Fitting an antibody to a bacterial DUF2188 domain

A surface where charged and oily side chains lie close together poses a chemical problem. Covering oily groups releases water favorably, but covering a charge is costly unless something replaces the water around it. Here an antibody Fv faces such a surface on a bacterial DUF2188 domain-containing protein.

Target: MSLDKYHLSKKGENWQLKKEGNQRATETFEGTKSDAIKESSAHLKKGEGASLRIHKTDGKIQEERTYPRSKDPKSSKG

Starting design: VH: QVQLVESGPALVKPTQTLTLTCSFSGFSLSAPGAMLSWIRQPPGKALEWLALILWNDDKYYSSSLKTRLTISKDTSKSQVVLTMTNMDPVDTATYYCARARKFFLSNSYIIYLWGRGTLVTVSS VL: QPVLTQPPSASGTPGQRVTISCSGSSSNIGRNYVSWYQQVPGTAPKLLIYGDDLRHSGVPDRFSGSKSATSASLAISGLQSEDEADYYCAALDSSLSGELVFGGGTKLTVL

Modelled complex:
Amino acid sequence: MSLDKYHLSKKGENWQLKKEGNQRATETFEGTKSDAIKESSAHLKKGEGASLRIHKTDGKIQEERTYPRSKDPKSSKG
Amino acid sequence: QVQLVESGPALVKPTQTLTLTCSFSGFSLSAPGAMLSWIRQPPGKALEWLALILWNDDKYYSSSLKTRLTISKDTSKSQVVLTMTNMDPVDTATYYCARARKFFLSNSYIIYLWGRGTLVTVSS
Amino acid sequence: QPVLTQPPSASGTPGQRVTISCSGSSSNIGRNYVSWYQQVPGTAPKLLIYGDDLRHSGVPDRFSGSKSATSASLAISGLQSEDEADYYCAALDSSLSGELVFGGGTKLTVL
Repeated sequence: MSLDKYHLSKKGENWQLKKEGNQRATETFEGTKSDAIKESSAHLKKGEGASLRIHKTDGKIQEERTYPRSKDPKSSKG
Repeated sequence: QVQLVESGPALVKPTQTLTLTCSFSGFSLSAPGAMLSWIRQPPGKALEWLALILWNDDKYYSSSLKTRLTISKDTSKSQVVLTMTNMDPVDTATYYCARARKFFLSNSYIIYLWGRGTLVTVSS
Repeated sequence: QPVLTQPPSASGTPGQRVTISCSGSSSNIGRNYVSWYQQVPGTAPKLLIYGDDLRHSGVPDRFSGSKSATSASLAISGLQSEDEADYYCAALDSSLSGELVFGGGTKLTVL
């Protein structure tokens, strides 16, 4: 089963997390790039498995991270 | 550089209306997701949340104080104003203006930048 | 009365691990993320922990947060003298409209 793909990119003065194929951002961050990466990572680690593509300010991909499906029983009872 | 500065009277008499102004710089309160809150702290006591205003002009008030509070913003002046009617000596506190933001796609929010606060004493 | 319950004080010696508890209800901690604030006497509070267990930028990794059911805990390992401060937990209360509720605060003394 393929992982959901997300993009973290700069929009204006903020950062946005957007699922590939969606028109609207899943989340927008007012903090630094470091904060946006940290918070996106925390969110995606709790989900059904995902990949995160982190973009540079110029729009090019800087790196990609992969998060396997969470095994935390509390998140599955959610 | 983001800054928040509270201003208003240091002394208020009982029954008077308190008006506090938060002057801010380095961000826009009209930007989507922007939020600003007022919190107070009586001397030697715990923090008490008062009010929240959002970029879209949604407003929220302490359930115990809502009949006495009004929050408003003037984005052209980079100011948020809090008024509190019928002041009483128990309202003596340091009043903080603070910047907030949502965490994930939820109603939860955090207060990530606090002003230095301004002490308001309510006394005859 | 604060909505969230914290012990009024805690203490430890340098190098020890201390924990500060925060007890709430299903409408606040049970349904919403917990944040923790540090207030050095005479200063404004600072954000320490948010999202239950995430450290704010610049916060040392000896600070950690956790949550179980309607209770949250702040742990400080390797206690240092500069950790002497008041600590407040906070969470949104879903039974209220947009209202953030705070704990009563815990004064941490480093002996």

All structures and binding effects here are model predictions, not experimental findings. H: and L: mark the antibody's heavy and light chains, numbered sequentially, and unprefixed residues belong to the target. CDRs are the antibody's binding loops. Each candidate is built on, and compared with, the best design so far, called the working design. At first this is the starting design, which cannot be placed reliably on the target.

Problem: Are threonine in place of H:Phe104 (CDR-H3) and asparagine in place of L:His56 (CDR-L2) expected to enhance or reduce affinity?

Solution: Expected to do neither. The threonine rests against Glu27 and Phe29, and the asparagine grazes Lys38, but these contacts bring no clear gain. Neither swap is kept.

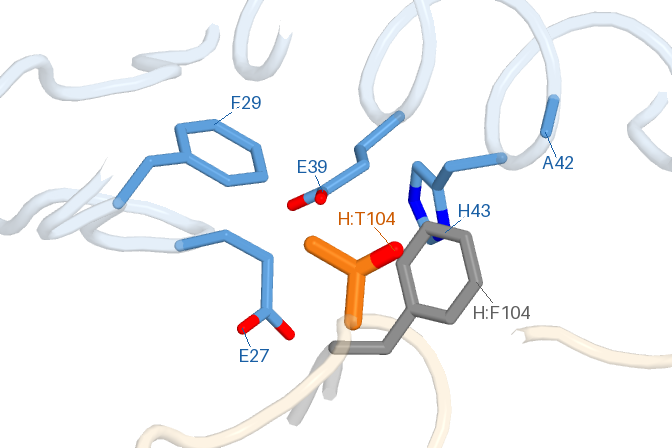
Threonine (new, orange) in place of H:Phe104 (old, gray), with target residues including Glu27 and Phe29 in blue. Here and below, any dashes link polar atoms that lie close in one sampled model; only those that persist from model to model count as bonds in the text.

Problem: Do methionine in place of H:Leu29 (CDR-H1) and phenylalanine in place of H:Leu105 (CDR-H3) make the antibody bind better?

Solution: No, predicted binding stays about the same. The phenylalanine lies against Thr26 and His43, with a backbone hydrogen bond to Glu27, while the methionine finds no lasting partner. Both are dropped.

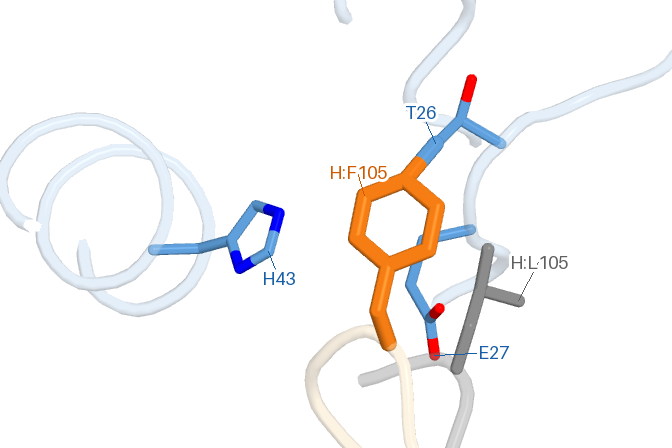
Phenylalanine in place of H:Leu105, with Thr26, Glu27 and His43.

Problem: How would leucine in place of H:Pro32 (CDR-H1) and glutamine in place of L:Arg55 (CDR-L2) change engagement with the target?

Solution: They leave modelled engagement essentially unchanged. The antibody still has no reliable placement, so there are no contacts to interpret. The starting design stays.

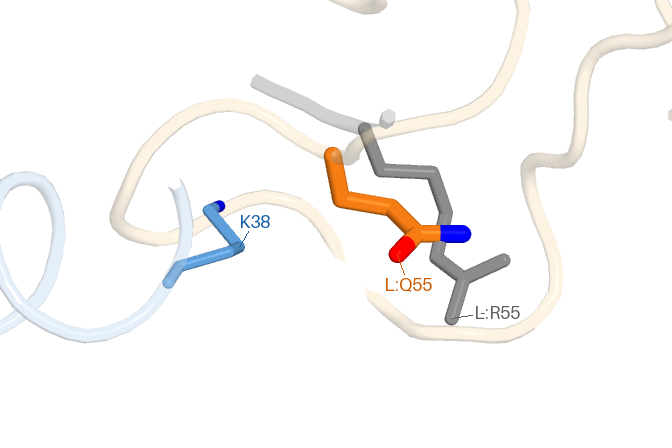
Glutamine in place of L:Arg55, with Lys38.

Problem: Are isoleucine in place of H:Phe104 and valine in place of L:Leu54 (CDR-L2) likely to hurt the interaction?

Solution: No, they are predicted to help. The antibody now settles, with the isoleucine against Leu17, Phe29, Glu39 and Ser40 and its backbone hydrogen-bonded to Glu39. The valine meets Lys38. A compact oily side chain plausibly suits the Leu17 and Phe29 patch better than a bulky ring or polar threonine, though the swaps are not tested apart. Both enter the working design.

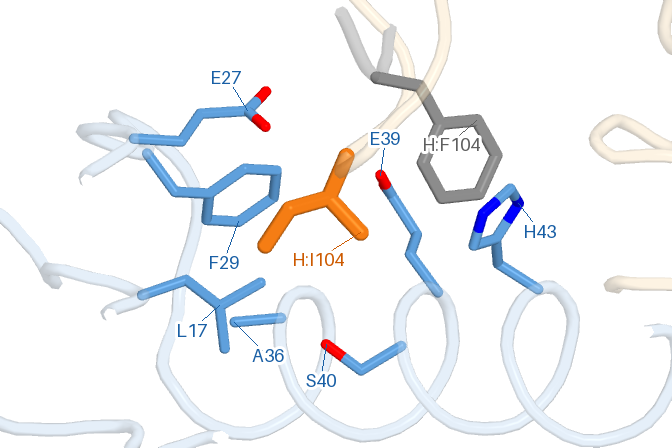
Isoleucine in place of H:Phe104, with Leu17, Phe29, Glu39 and Ser40.

Problem: Are leucine in place of H:Phe103 and isoleucine in place of H:Leu105, both in CDR-H3, expected to enhance or reduce affinity?

Solution: Expected to reduce it sharply. In the working design, H:Phe103 covers Glu39, while H:Leu105 touches Leu17, His43 and Leu44 and makes backbone hydrogen bonds to Glu27 and His43. The candidate has no dependable placement and is discarded. Both swaps preserve oiliness, so shape may be what matters.

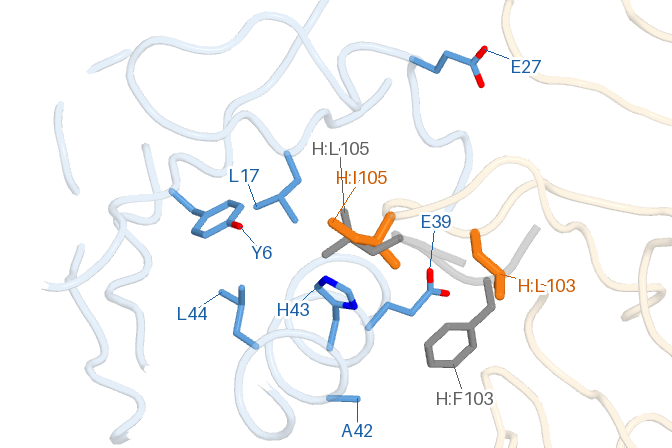
Isoleucine in place of H:Leu105 and leucine in place of H:Phe103, with Leu17, Glu39, His43 and Leu44.

Problem: Do arginine in place of H:Ala31 and glutamate in place of H:Pro32, both in CDR-H1, improve binding?

Solution: Yes, predicted binding goes up. The alanine has no stable contact and the proline only brushes Glu30. The arginine forms salt bridges with Glu13 and Glu30 and hydrogen-bonds to their backbones and to Asn14, as suits a long, positive hydrogen-bond donor beside acidic loops. The glutamate touches Thr28 and bonds to Asn14 through its backbone. Both are carried forward, sharing the credit.

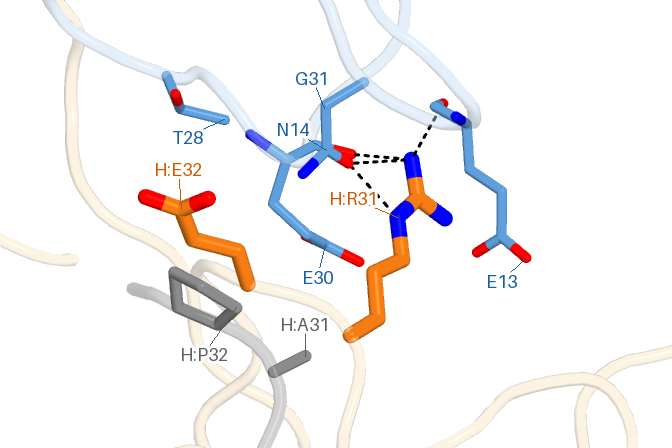
Arginine in place of H:Ala31 and glutamate in place of H:Pro32, with Glu13, Asn14, Thr28 and Glu30.

Problem: How would glycine in place of H:Leu105 and serine in place of L:Asp53 (CDR-L2) change engagement?

Solution: They weaken predicted engagement. Glycine gives up the leucine's packing against Tyr6, Leu17, His43 and Leu44, making just a backbone hydrogen bond to His43. Serine loses the aspartate's salt bridge to Lys46, and H:Arg101 loses its own to Asp35. New packing of L:Tyr33 and L:Asp52 against Lys46 apparently cannot compensate. The working design stands.

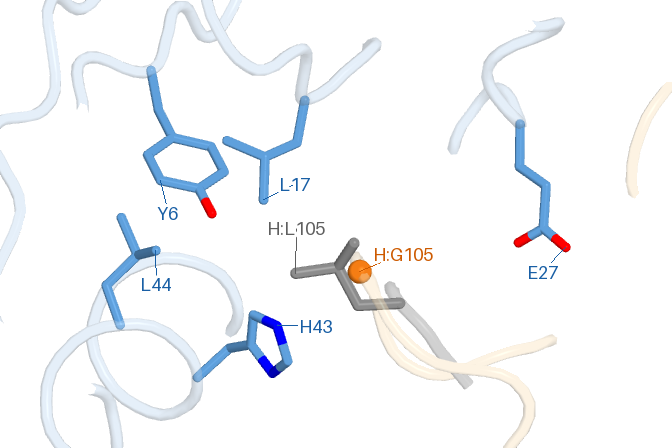
Glycine in place of H:Leu105, with Tyr6, Leu17, His43 and Leu44.

Problem: Are tyrosine in place of H:Arg31 and isoleucine in place of H:Leu105 likely to hurt the interaction?

Solution: Yes, they likely hurt it badly. No trustworthy complex emerges, and both are rejected. Uncharged tyrosine cannot reproduce the salt bridges to Glu13 and Glu30, but isoleucine at H:105 also appears in an earlier steep loss, so either could be responsible.

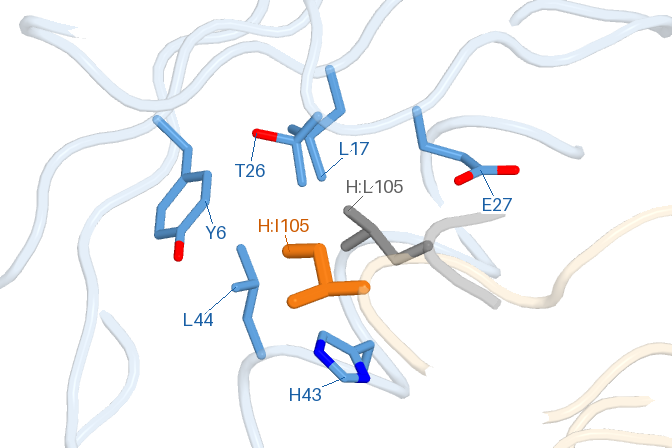
Isoleucine in place of H:Leu105, with Tyr6, Leu17, His43 and Leu44.

Problem: Are glycine in place of H:Leu105 and asparagine in place of L:Tyr33 (CDR-L1) expected to enhance or reduce affinity?

Solution: Expected to enhance it. The leucine's packing and the tyrosine's hydrogen bond to His43 both vanish, leaving glycine skimming His43 and asparagine without a partner. Elsewhere, H:Tyr112 gains a hydrogen bond to Glu30, H:Lys102 meets Phe29, and H:Arg101 moves from Phe29 to Gly31, while CDR-H1 sheds some packing. Smaller residues may let CDR-H3 reseat. Since the same glycine fares worse alongside L:Ser53, its effect cannot be judged alone. Both swaps join the working design.

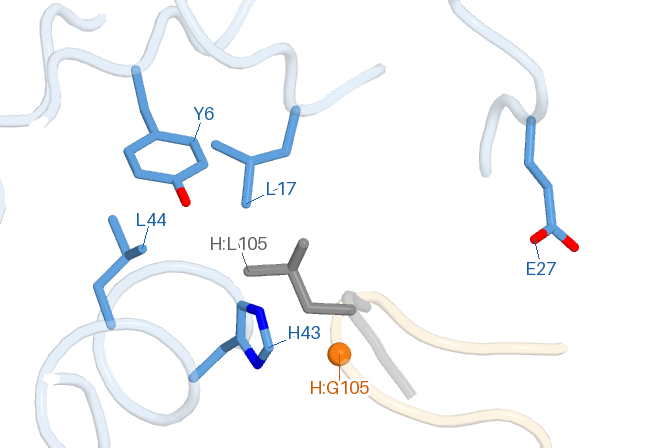
Glycine in place of H:Leu105, with Leu17, Glu27, His43 and Leu44.

Problem: Do leucine in place of H:Ile104 and leucine in place of H:Tyr112, both in CDR-H3, make for better binding?

Solution: No, predicted binding is far worse, and the complex becomes uncertain. The isoleucine fits against Leu17, Phe29, Ala36 and Glu39, where leucine's different branching may sit poorly. At H:112, leucine lacks a hydroxyl to bond with Glu30. Neither is kept.

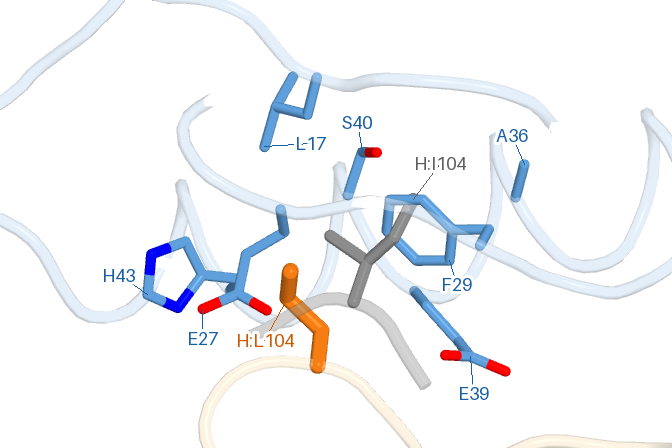
Leucine in place of H:Ile104, with Leu17, Phe29, Ala36 and Glu39.

Problem: How would valine in place of H:Glu32 and asparagine in place of H:Phe103 change engagement?

Solution: They greatly weaken modelled engagement, leaving no credible placement. The glutamate bonds to Asn14 through its backbone, which valine could in principle do too. Asparagine offers much less surface to Glu39 than the phenylalanine ring, perhaps the larger loss. Both are set aside.

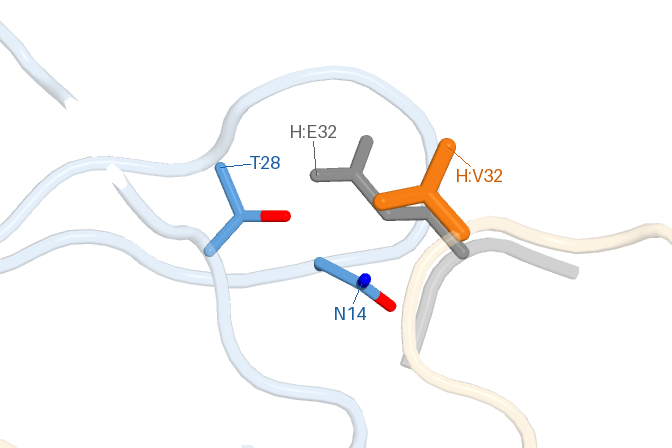
Valine in place of H:Glu32, overlaid on the working design's complex, with Asn14 and Thr28.

Problem: Are lysine in place of H:Arg31 and leucine in place of H:Phe103 likely to hurt the interaction?

Solution: Yes, the predicted harm is severe, and the antibody no longer docks convincingly. Lysine keeps the charge but lacks the broad, flat tip that may help arginine bond to both Glu13 and Asn14. The ring over Glu39 is also gone again, so the blame cannot be divided. The working design is unchanged.

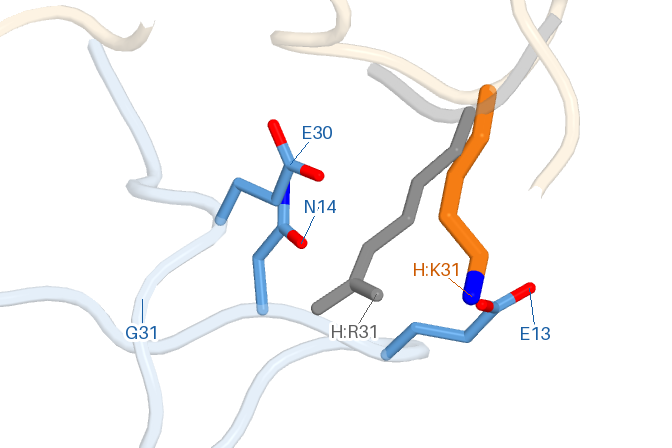
Lysine in place of H:Arg31, overlaid on the working design's complex, with Glu13, Asn14 and Glu30.

Problem: Are histidine in place of H:Phe103 and lysine in place of H:Tyr112 expected to enhance or reduce affinity?

Solution: Expected to reduce it greatly. With no reliable placement, the ring's contact with Glu39 and the tyrosine's bond to Glu30 have no evident replacement. A smaller, polar ring and a positive charge for Glu30 look reasonable, yet together they do not suffice. Both are dropped.

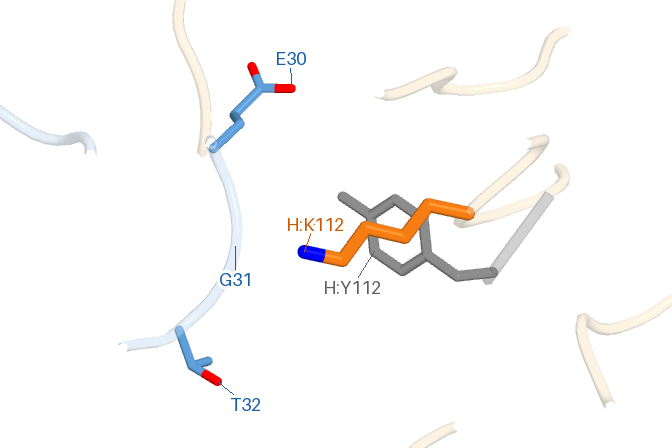
Lysine in place of H:Tyr112, with Glu30, Gly31 and Thr32.

Problem: Do tyrosine in place of H:Arg101 and arginine in place of H:Lys102, both in CDR-H3, improve binding?

Solution: No, the candidate is predicted to bind far worse and cannot be positioned reliably. H:Arg101 forms salt bridges with Asp35 and Glu39 on the target's helix, while H:Lys102 pairs with Glu27 and lies against Phe29. Losing the charge at H:101 is the likelier cause, though the bulkier residue at H:102 may contribute. Neither swap survives.

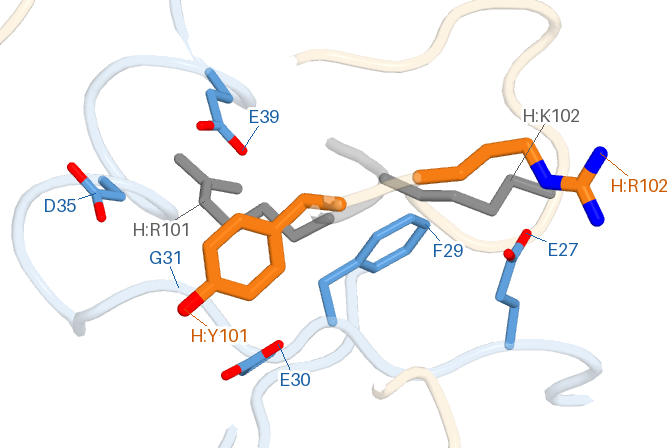
Tyrosine in place of H:Arg101 and arginine in place of H:Lys102, overlaid on the working design's complex, with Glu27, Phe29, Asp35 and Glu39.

Problem: How would leucine in place of L:Val54 and proline in place of L:Ser97 (CDR-L3) change engagement?

Solution: They strengthen predicted engagement. Valine touches Lys38, whereas the longer leucine, the starting residue here, reaches Glu39 and Ala42. L:Tyr50 takes up packing against Lys38, and H:Lys102 loses some against Glu27. Neither serine nor proline holds a target contact, so any benefit there would be indirect, perhaps through loop stiffening. Both are carried forward.

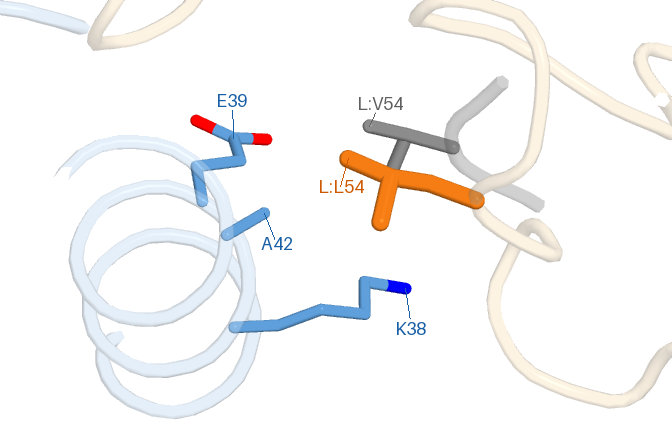
Leucine in place of L:Val54, with Lys38, Glu39 and Ala42.

Problem: Are glutamate in place of L:Gly30 (CDR-L1) and aspartate in place of L:Ser57 (CDR-L2) likely to hurt the interaction?

Solution: No, the predicted interaction stays about the same. Where serine grazes Lys38, aspartate forms a salt bridge, but it also approaches the like-charged Asp35, and the effects may cancel. L:30 stays out of steady contact. Neither swap is adopted.

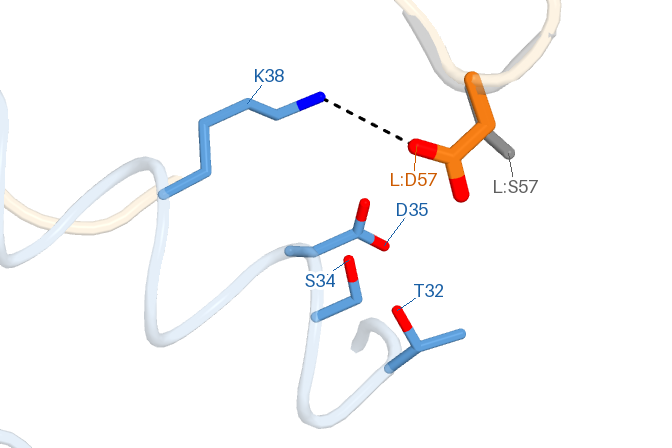
Aspartate in place of L:Ser57, with Asp35 and Lys38.

Problem: Are aspartate in place of H:Glu32 and histidine in place of the framework residue L:Tyr50 expected to enhance or reduce affinity?

Solution: Expected to reduce it substantially. Histidine keeps the hydrogen bond to Glu39 but trades Lys38 for Asp35 as a neighbor. Aspartate loses the backbone bond to Asn14, only brushing it and Thr28. The antibody shifts, costing H:Arg31 its hydrogen bonds to Glu13 and Asn14, and H:Arg101 its salt bridge to Asp35. Extra CDR-H3 packing evidently does not make up for this, and both swaps are rejected.

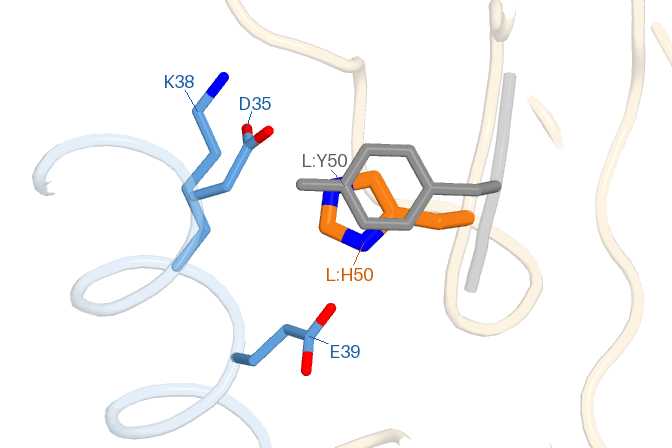
Histidine in place of L:Tyr50, with Asp35, Lys38 and Glu39.

Problem: Do leucine in place of H:Arg101 and asparagine in place of L:Ser57 make the antibody bind better?

Solution: No, predicted binding falls steeply, and no convincing complex remains. Leucine can supply neither the arginine's salt bridges to Asp35 and Glu39 nor its hydrogen bond to the Glu30 backbone. The serine only skims Lys38, so the arginine is probably the greater loss. Both are discarded.

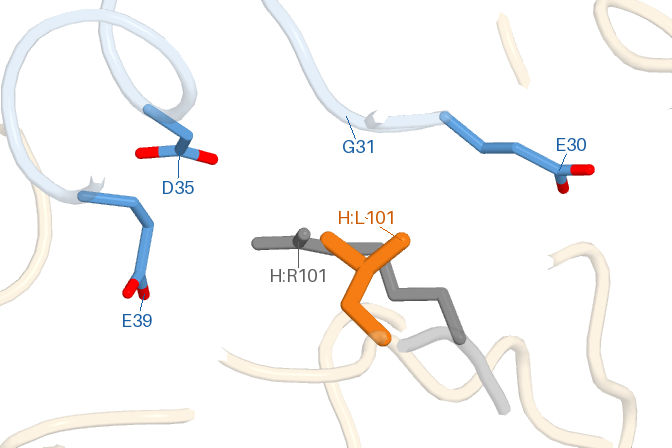
Leucine in place of H:Arg101, with Glu30, Asp35 and Glu39.

The best design overall is the candidate that restores L:Leu54 and adds L:Pro97. It also carries H:Arg31, H:Glu32, H:Ile104, H:Gly105 and L:Asn33. It is predicted to bind far better than the starting design, through a confidently modelled interface.

Final design: VH: QVQLVESGPALVKPTQTLTLTCSFSGFSLSREGAMLSWIRQPPGKALEWLALILWNDDKYYSSSLKTRLTISKDTSKSQVVLTMTNMDPVDTATYYCARARKFIGSNSYIIYLWGRGTLVTVSS VL: QPVLTQPPSASGTPGQRVTISCSGSSSNIGRNNVSWYQQVPGTAPKLLIYGDDLRHSGVPDRFSGSKSATSASLAISGLQSEDEADYYCAALDSSLPGELVFGGGTKLTVL

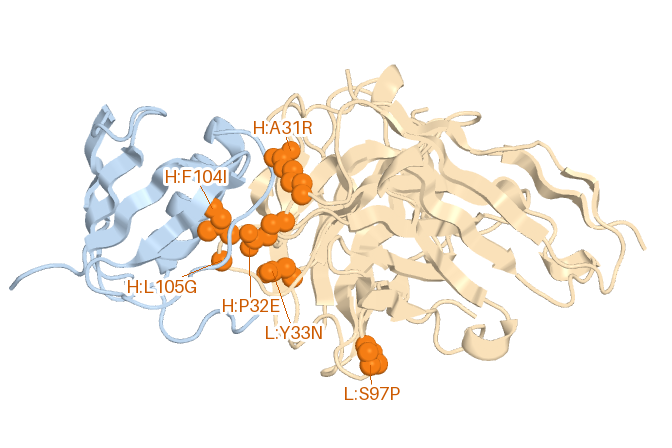
The final complex, with the target pale blue, the antibody pale orange and side chains that differ from the start as orange spheres.

The predictions favor positive charges and hydrogen-bond donors facing this target's acidic residues. H:Arg101 pairs with Asp35 and Glu39, H:Lys102 with Glu27, and H:Arg99 with Glu30, which also takes a hydrogen bond from H:Tyr112. H:Arg31 bonds to Asn14 and the Glu13 backbone, supported by the backbone of H:Glu32.

They also favor closely fitted hydrophobic side chains: isoleucine at H:104 against Leu17, Phe29 and Ala36, and phenylalanine at H:103 over Glu39. Along the helix, L:Tyr50 covers Lys38 and bonds to Glu39, L:Leu54 reaches Ala42, and the backbone of L:Arg55 bonds to Lys38. Small residues at H:105 and L:33 do well as a pair.

The predictions argue against removing the arginines at H:31 and H:101, replacing the ring at H:103, or putting isoleucine at H:105, and an added acid beside Asp35 shows no net benefit. Because swaps always come in pairs, these individual assignments remain inferences. Even conservative replacements feature in large predicted losses, suggesting that this site needs shape matched as closely as charge.